The target was a beta-lactamase hydrolase-like protein phosphatase-like domain-containing protein from Azospirillum: MPTLSQIADGVYAAGQLHDEDLAELARQGVKVIVNNRPDGEEPGQPTAGHAAEVAAKHGMAYHYIPVGREGPTEQAVDQMAAVLKDAQGPLVAHCRSGARSTNIYQMARARLAGAR

The starting binder was a nanobody, numbered here sequentially rather than by an antibody scheme: QVQLVESGGGLVQAGDSLRLSCAASGRTSGLYVFAWFRQAPGKEREFVAAINWSDGSTYYADSVRGRFTISKDNAKNTVNLRMNSLKSEDTAIYYCAADDLEDTSRIGRVWYYDYWGQGTQVTVSS

Folding the sequences together gives this model.
Amino acid sequence: MPTLSQIADGVYAAGQLHDEDLAELARQGVKVIVNNRPDGEEPGQPTAGHAAEVAAKHGMAYHYIPVGREGPTEQAVDQMAAVLKDAQGPLVAHCRSGARSTNIYQMARARLAGAR
Amino acid sequence: QVQLVESGGGLVQAGDSLRLSCAASGRTSGLYVFAWFRQAPGKEREFVAAINWSDGSTYYADSVRGRFTISKDNAKNTVNLRMNSLKSEDTAIYYCAADDLEDTSRIGRVWYYDYWGQGTQVTVSS
């Protein structure tokens, strides 16, 4: 289990998650997983498709919103904002280290603060 | 798994000097570049300086060129930022960042770096 960094009330950032981490987060009461890591960044990296199946098996919502080294698209920020608005419990966003997840979270929160 | 811890921040007067240090631990053997960024209140995080971990090449933002010096100590896994002739506009939280991606064209961009410290406050009083 990578370290969870609390970035807001009920919102956490983490590095790469694997099957056993997803199972543990579900047991801890996490309801939403956001994967901000593009598939194929390194050998052995779980695919978003596989992780989505594992998360569903454990009753967690799963969202694939990749953020590359160019930063997020406008669409990715909007998608992240929508997920945050609708989340019904603790949320974990992850990428390679958690840094990209933390940054897109902050952009999405700014979008929400400025929108109706 | 790379951990970065900054130190050396504090309150100083304009014209003073200060040295920041960043200690790296964990899986550091593949790191390509270290950088300092800073964030003033109400502003976005901005690039300050970077150093190539292998060949020692250095890069500076225009606002600090000639006043700040980035250096490294490979044996201690540390990166230092010597800040001379400090101005009030240098007041910020200073962040150490690192990454293993070999692409020097993007070293000034926040999204380039996956590893970050928690930051150290530098305050320059007039």
């Amino acid at each position: 289990m990578p370290t969870l960094s609390q970035i807001a009330d009920g919102v956490y950032a983490a590095g790469q998650l694997h099957d056993e981490d997803l199972a543990e987060l579900a047991r801890q009461g996490v309801k939403v997983i956001v994967n901000n890591r593009p598939d194929g960044e390194e050998p052995g990296q779980p695919t978003a498709g596989h992780a989505a199946e594992v998360a569903a098996k454990h009753g967690m919502a799963y969202h694939y919103i990749p953020v590359g080294r160019e930063g997020p698209t406008e669409q990715a920020v909007d998608q992240m904002a929508a997920v945050l608005k609708d989340a019904q419990g603790p949320l974990v966003a992850h990428c390679r280290s958690g840094a990209r997840s933390t940054n897109i979270y902050q952009m999405a929160r700014a979008r929400l603060a400025g929108a109706r | 798994q790379v951990q970065l811890v900054e130190s050396g921040g504090g309150l100083v007067q304009a014209g003073d000097s200060l040295r920041l240090s960043c200690a790296a631990s964990g899986r550091t053997s593949g790191l390509y570049v270290f950088a300092w960024f800073r964030q003033a209140p109400g502003k976005e995080r901005e690039f300050v300086a970077a150093i190539n971990w292998s060949d020692g090449s250095t890069y500076y933002a225009d606002s600090v060129r000639g006043r700040f010096t980035i250096s490294k100590d490979n044996a201690k896994n540390t990166v230092n930022l010597r800040m001379n002739s400090l101005k009030s506009e240098d007041t910020a939280i200073y962040y150490c960042a690192a990454d293993d991606l070999e692409d020097t064209s993007r070293i000034g961009r926040v999204w380039y770096y996956d590893y970050w410290g928690q930051g150290t406050q530098v305050t320059v009083s007039s």

The site comprised the target's loop residues V67 to P72, R96 and S97, and its helical residues A99, R100, N103, I104 and M107. The nanobody met it with CDR3, home to every mutation below unless noted. All structures and effects on binding came from computation, not experiment. Each step was compared with the parent, the best design up to then.

The first step was R106->Y + R109->G + W111->F. The binder's R106 had formed a salt bridge with target E70, R109 had no steady contact, and W111 lay against target V67, E70, G71, P72, R100, N103 and M107. Predicted binding was stronger, and this became the parent. Y106 packed against target R69 and E70, while F111 traded E70 for I104. G109 made no steady contact, and the binder's Y115 lost its packing on target S97. The smaller ring may have suited the partly nonpolar patch, though no mutation was tested alone.

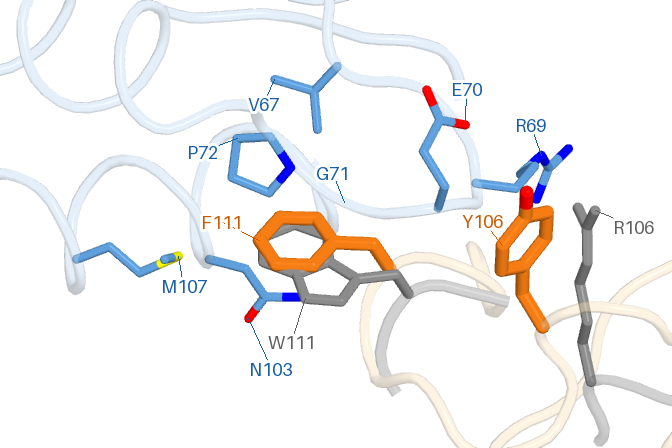
W111->F and R106->Y near target V67, R69, E70, P72 and M107, with old side chains gray, new ones orange and target residues blue. These views use one predicted model apiece and draw its polar contacts as dashes; the text follows the consensus of the predictions, so the two can differ.

Next came Y112->H + D114->N. Y112 had a backbone hydrogen bond with target R69. D114 formed salt bridges with target R69, R96 and R100, packed on R96 and had a backbone hydrogen bond with S97. The pair was expected to reduce affinity sharply, and no reliable complex emerged. Asparagine resembles aspartate but lacks the charge, which probably mattered among these arginines.

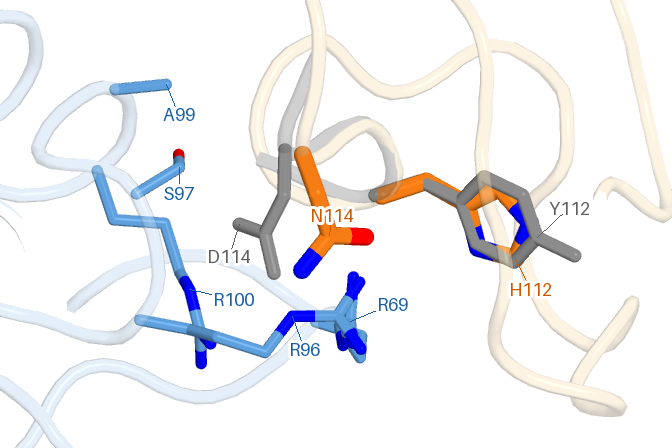
D114->N and Y112->H overlaid on the parent's pose, near target R69, R96, S97 and R100.

Y112->M + Y115->W changed the same partner of target R69, along with a tyrosine resting on target R96. This was predicted to boost binding, and both mutations were kept. M112 preserved the backbone hydrogen bond, which need not depend on a particular side chain, while W115 packed on target S97. The broader ring perhaps fitted better there.

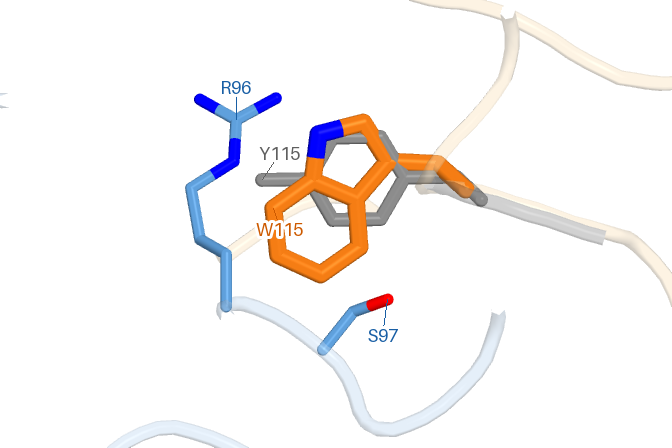
Y115->W beside target R96 and S97.

F111->T + D114->Q replaced the ring on the target's V67, P72 and M107 patch and the aspartate among its arginines. Predicted binding was far weaker, with no dependable pose. Threonine likely covered too little of the patch, and glutamine could not form salt bridges.

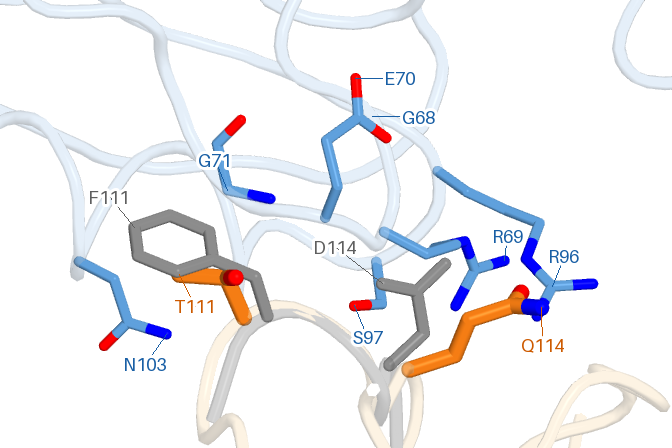
F111->T and D114->Q on the parent's pose, with target R69, G71, R96 and N103.

In L101->F + Y106->S + F111->P, the old residues had touched target R69, the R69 and E70 pair, and the P72 patch, respectively. The trio was predicted to diminish binding greatly, leaving the complex uncertain. Removing the rings at 106 and 111 plausibly cost packing, and proline may have distorted the loop.

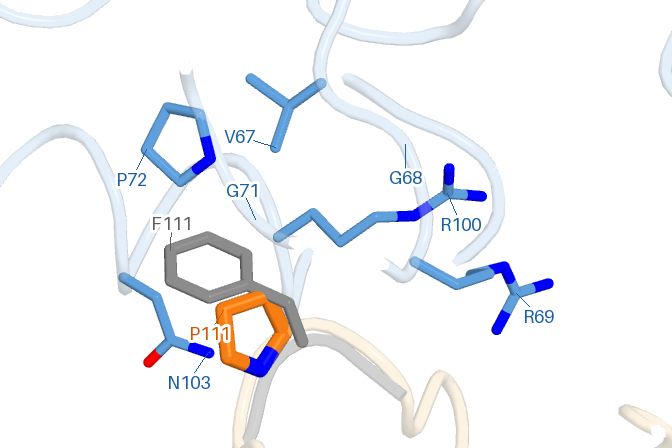
F111->P superimposed on the parent's pose, near target V67, P72, R100 and N103.

The following step was D99->K + M112->R. The binder's D99 formed salt bridges with target R69 and R96, and M112 had the backbone bond to R69. A large drop in affinity was expected, and the nanobody could not be placed reliably. Both new side chains were positive, so the target's arginines probably repelled them.

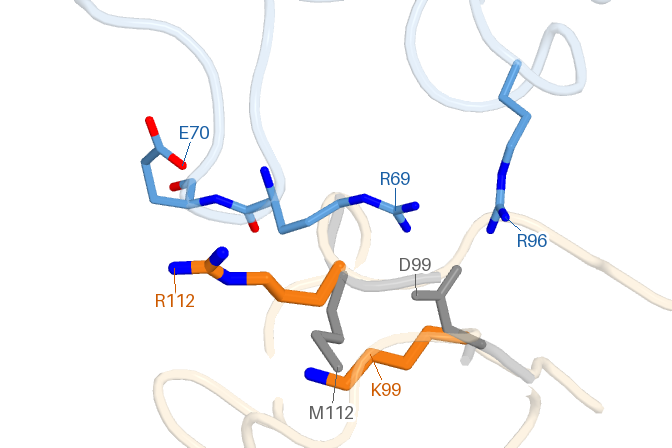
M112->R and D99->K on the parent's pose, beside target R69, E70 and R96.

Y113->F + W115->E altered a tyrosine that only grazed target R69 and A99, and the tryptophan on target S97. Predicted binding was much weaker, without a trustworthy pose. Even near arginines, an added acid may have been a poor substitute for a ring, although the lost hydroxyl at 113 could also have mattered.

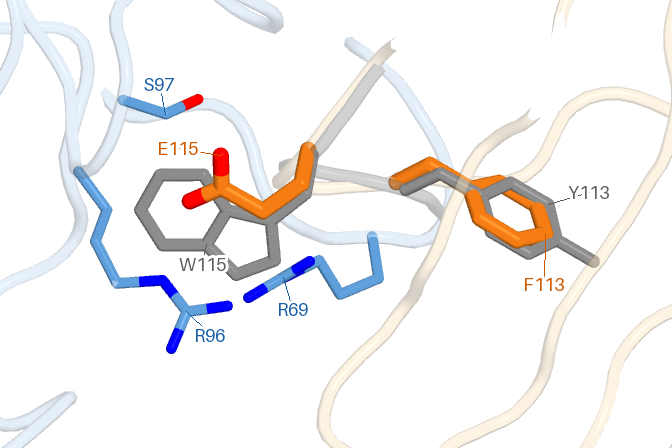
Y113->F and W115->E overlaid on the parent's pose, with target R69, R96 and S97.

With L101->I + F111->L, the leucine on target R69 and the ring on the P72 patch both changed. These mutations were expected to reduce affinity severely, and no convincing complex formed. Both kept nonpolar character, which suggested that shape mattered too.

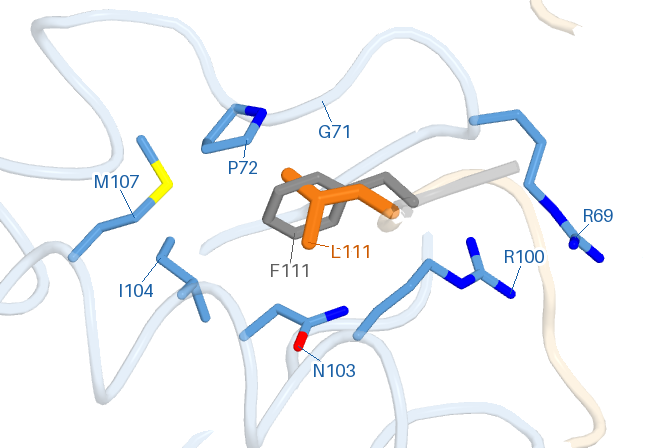
F111->L on the parent's pose, among target G71, P72, N103, I104 and M107.

D100->N + F111->D + D114->E involved the binder's salt bridge from D100 to target R96, the ring on the patch and the aspartate among the arginines. The combination was predicted to diminish binding markedly, and the pose was unresolved. It removed a charge, lengthened an acid and put a carboxylate where the ring had packed, any of which might have hurt.

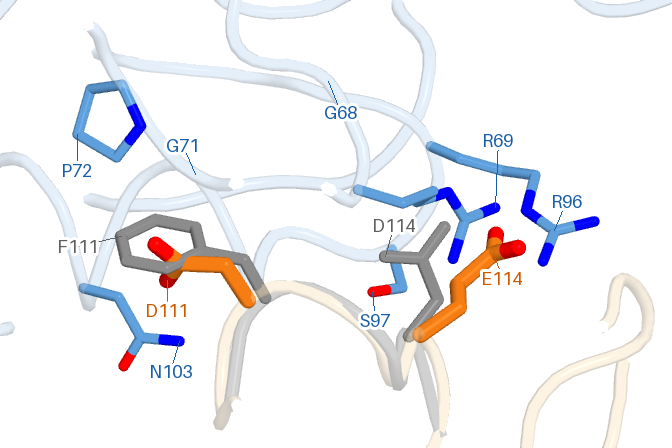
F111->D and D114->E superimposed on the parent's pose, near target R69, P72, R96 and N103.

Y106->A + W115->Y changed the rings lying on target R69 and E70 and on target S97. Predicted binding came out far weaker. Y115 packed on and hydrogen-bonded to target R96, but A106 only brushed R69, and the binder's F111 lost target I104. Since earlier parents had carried Y115, the truncation at 106 seemed the likelier cause.

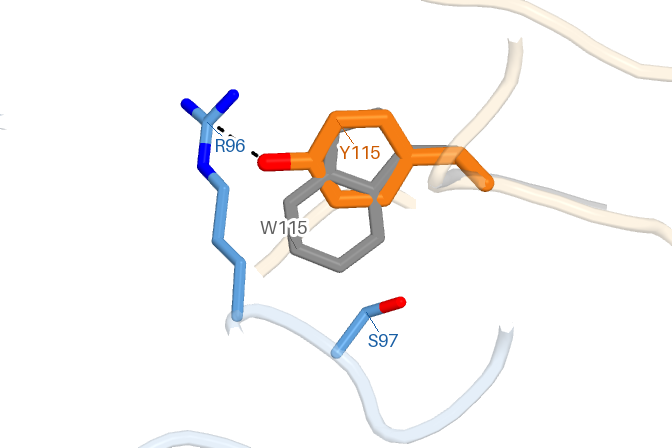
W115->Y next to target R96 and S97.

Then came F111->Q + D114->W, at the ring against target P72 and the acid bridging target R69, R96 and R100. Affinity was expected to fall steeply, with no credible binding mode. A polar amide probably suited the patch poorly, as did a bulky neutral ring the arginines.

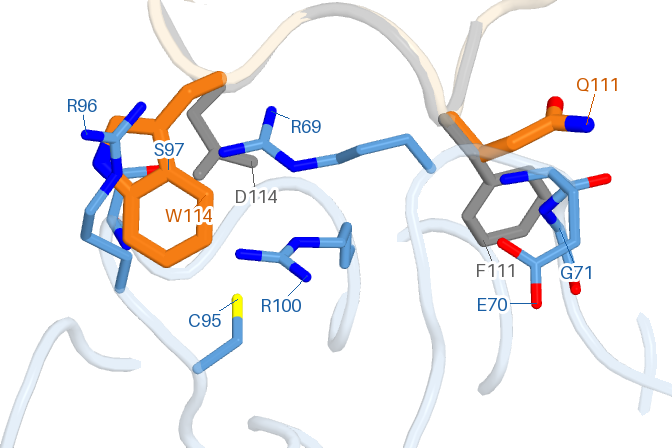
F111->Q and D114->W on the parent's pose, with target R69, G71, R96 and R100.

Y106->Q + F111->N + D114->G changed those same positions plus the tyrosine on target R69 and E70. This was predicted to diminish binding heavily, and no pose was dependable. Aromatic packing and charge pairing were likely lost together.

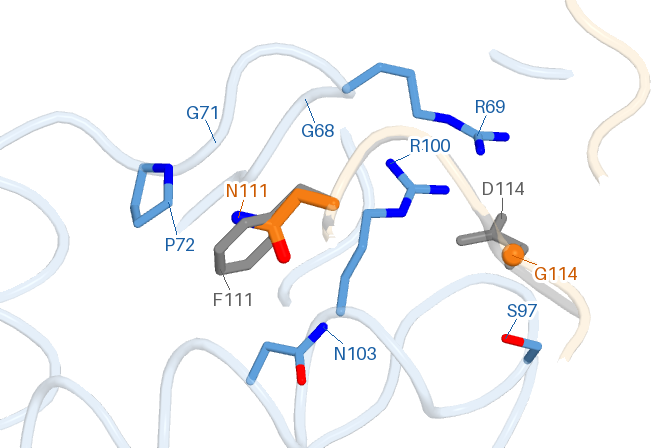
F111->N and D114->G overlaid on the parent's pose, near target R69, P72, S97 and R100.

Y106->Q + Y113->T replaced the tyrosine on target R69 and E70 and the one skimming target R69 and A99. Predicted binding was much weaker, and the placement was uncertain. Glutamine may have packed poorly, or Y113 may have supported the loop in ways its slight contacts did not reveal.

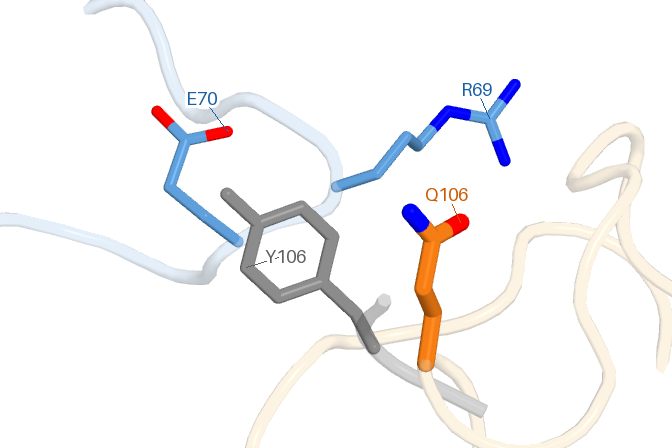
Y106->Q on the parent's pose, beside target R69 and E70.

F111->Y + D114->E added a hydroxyl to the ring on the target's P72 patch and a methylene to the acid among its arginines. The pair was expected to reduce affinity greatly, with no reliable pose. Aromaticity and charge both survived, so at least one position apparently required a precise fit.

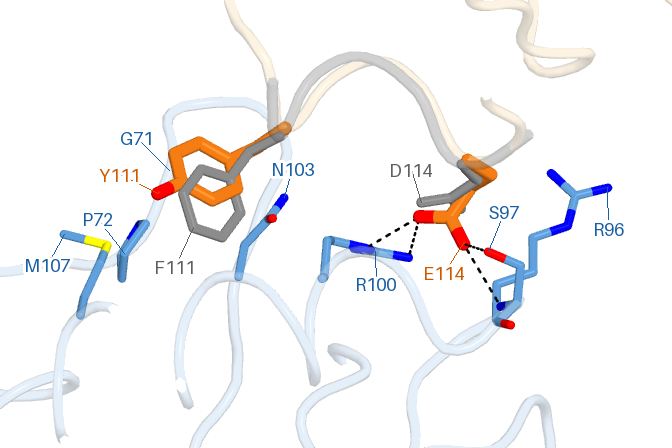
F111->Y and D114->E with target P72, R96, R100, N103 and M107.

N52->I + Y106->L combined a CDR2 position lacking steady target contact with the tyrosine on target R69 and E70. It was expected to enhance affinity and became the parent. L106 kept both packing partners, I52 made no steady contact, and the binder's F111 lost target I104. Leucine may have fitted the nonpolar stems of R69 and E70 well, but the contacts did not explain the gain.

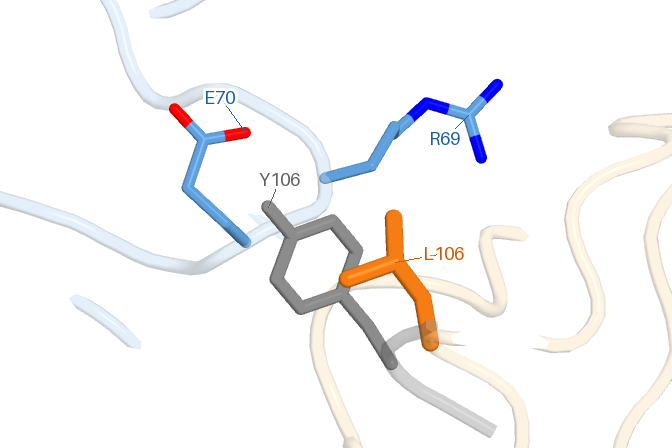
Y106->L against target R69 and E70.

L101->I + V110->L changed the leucine on target R69 and a valine at the fringe of target N103. Predicted binding was weaker, so the parent stayed. I101 still packed on R69 and L110 now packed on N103, leaving the decline unexplained by contacts. Because I101 allowed a pose here, F111->L was probably the greater problem in their earlier pairing.

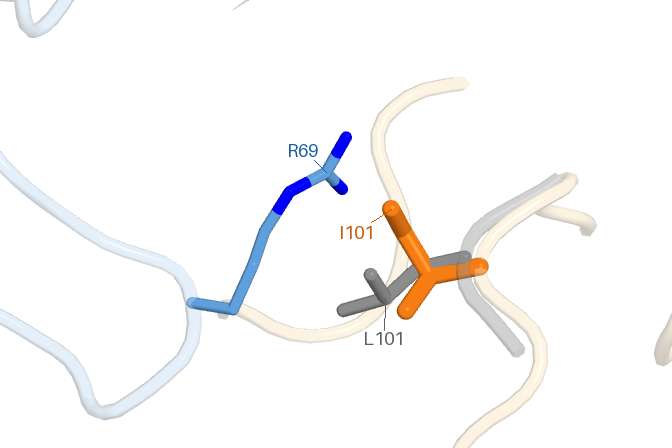
L101->I beside target R69.

D99->A + M112->D replaced the binder's acid bridging target R69 and R96, and the methionine whose backbone bonded with that of R69. It was predicted to diminish binding drastically, and the complex was poorly defined. An acid at 112 apparently could not replace the one at 99, and may have been repelled by target E70.

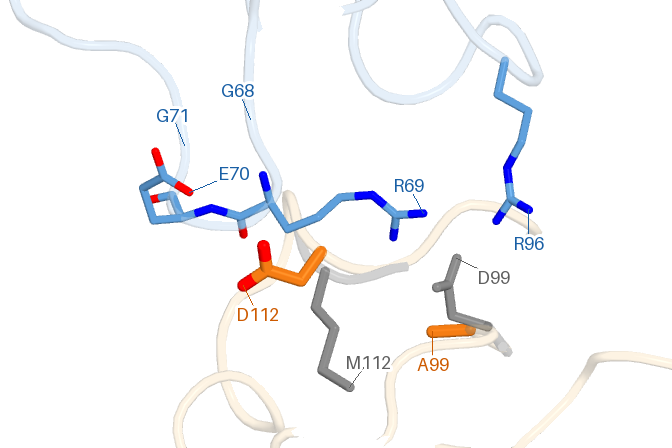
D99->A and M112->D on the parent's pose, near target R69, E70 and R96.

D99->G + W115->Y changed that same partner of target R69 and R96, and the ring on target S97. Predicted binding was far weaker, without a secure pose. With tyrosine previously tolerated at 115, the lost salt bridges were the likelier explanation.

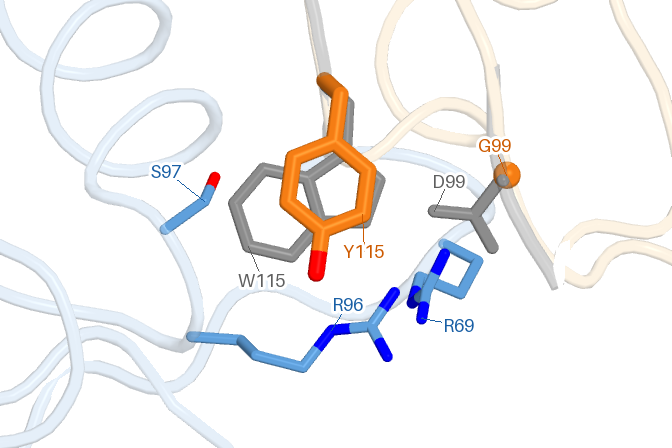
D99->G and W115->Y overlaid on the parent's pose, with target R69, R96 and S97.

The best design came from the N52->I + Y106->L step and also carried R109->G, W111->F, Y112->M and Y115->W. Its interface was modelled with confidence, and its predicted binding was far stronger than the starting nanobody's: QVQLVESGGGLVQAGDSLRLSCAASGRTSGLYVFAWFRQAPGKEREFVAAIIWSDGSTYYADSVRGRFTISKDNAKNTVNLRMNSLKSEDTAIYYCAADDLEDTSLIGGVFMYDWWGQGTQVTVSS

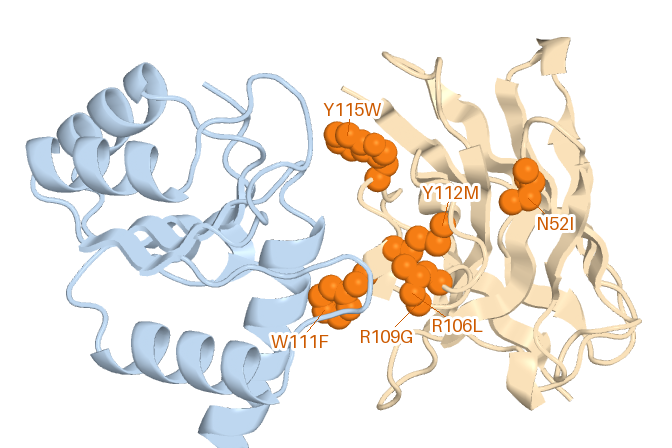
The final complex, with the target pale blue, the binder pale orange and side chains that differ from the start as orange spheres.

Overall, the predictions favored a binder with aspartates at 99, 100 and 114, facing the target's R69, R96 and R100, and a phenylalanine at 111 covering the target's V67, G71, P72, N103 and M107. Around that core, they favored leucine at 101 on target R69, leucine or tyrosine at 106 on R69 and E70, methionine at 112 with its backbone bonded to R69, and tryptophan at 115 on S97.

They disfavored neutralizing or reversing those acids, lengthening the one at 114, placing a charge at 112 or 115, and using small or polar replacements at 106 and 111. Mutations always came in groups, so each preference remained an inference, but even conservative swaps in the core accompanied large predicted losses.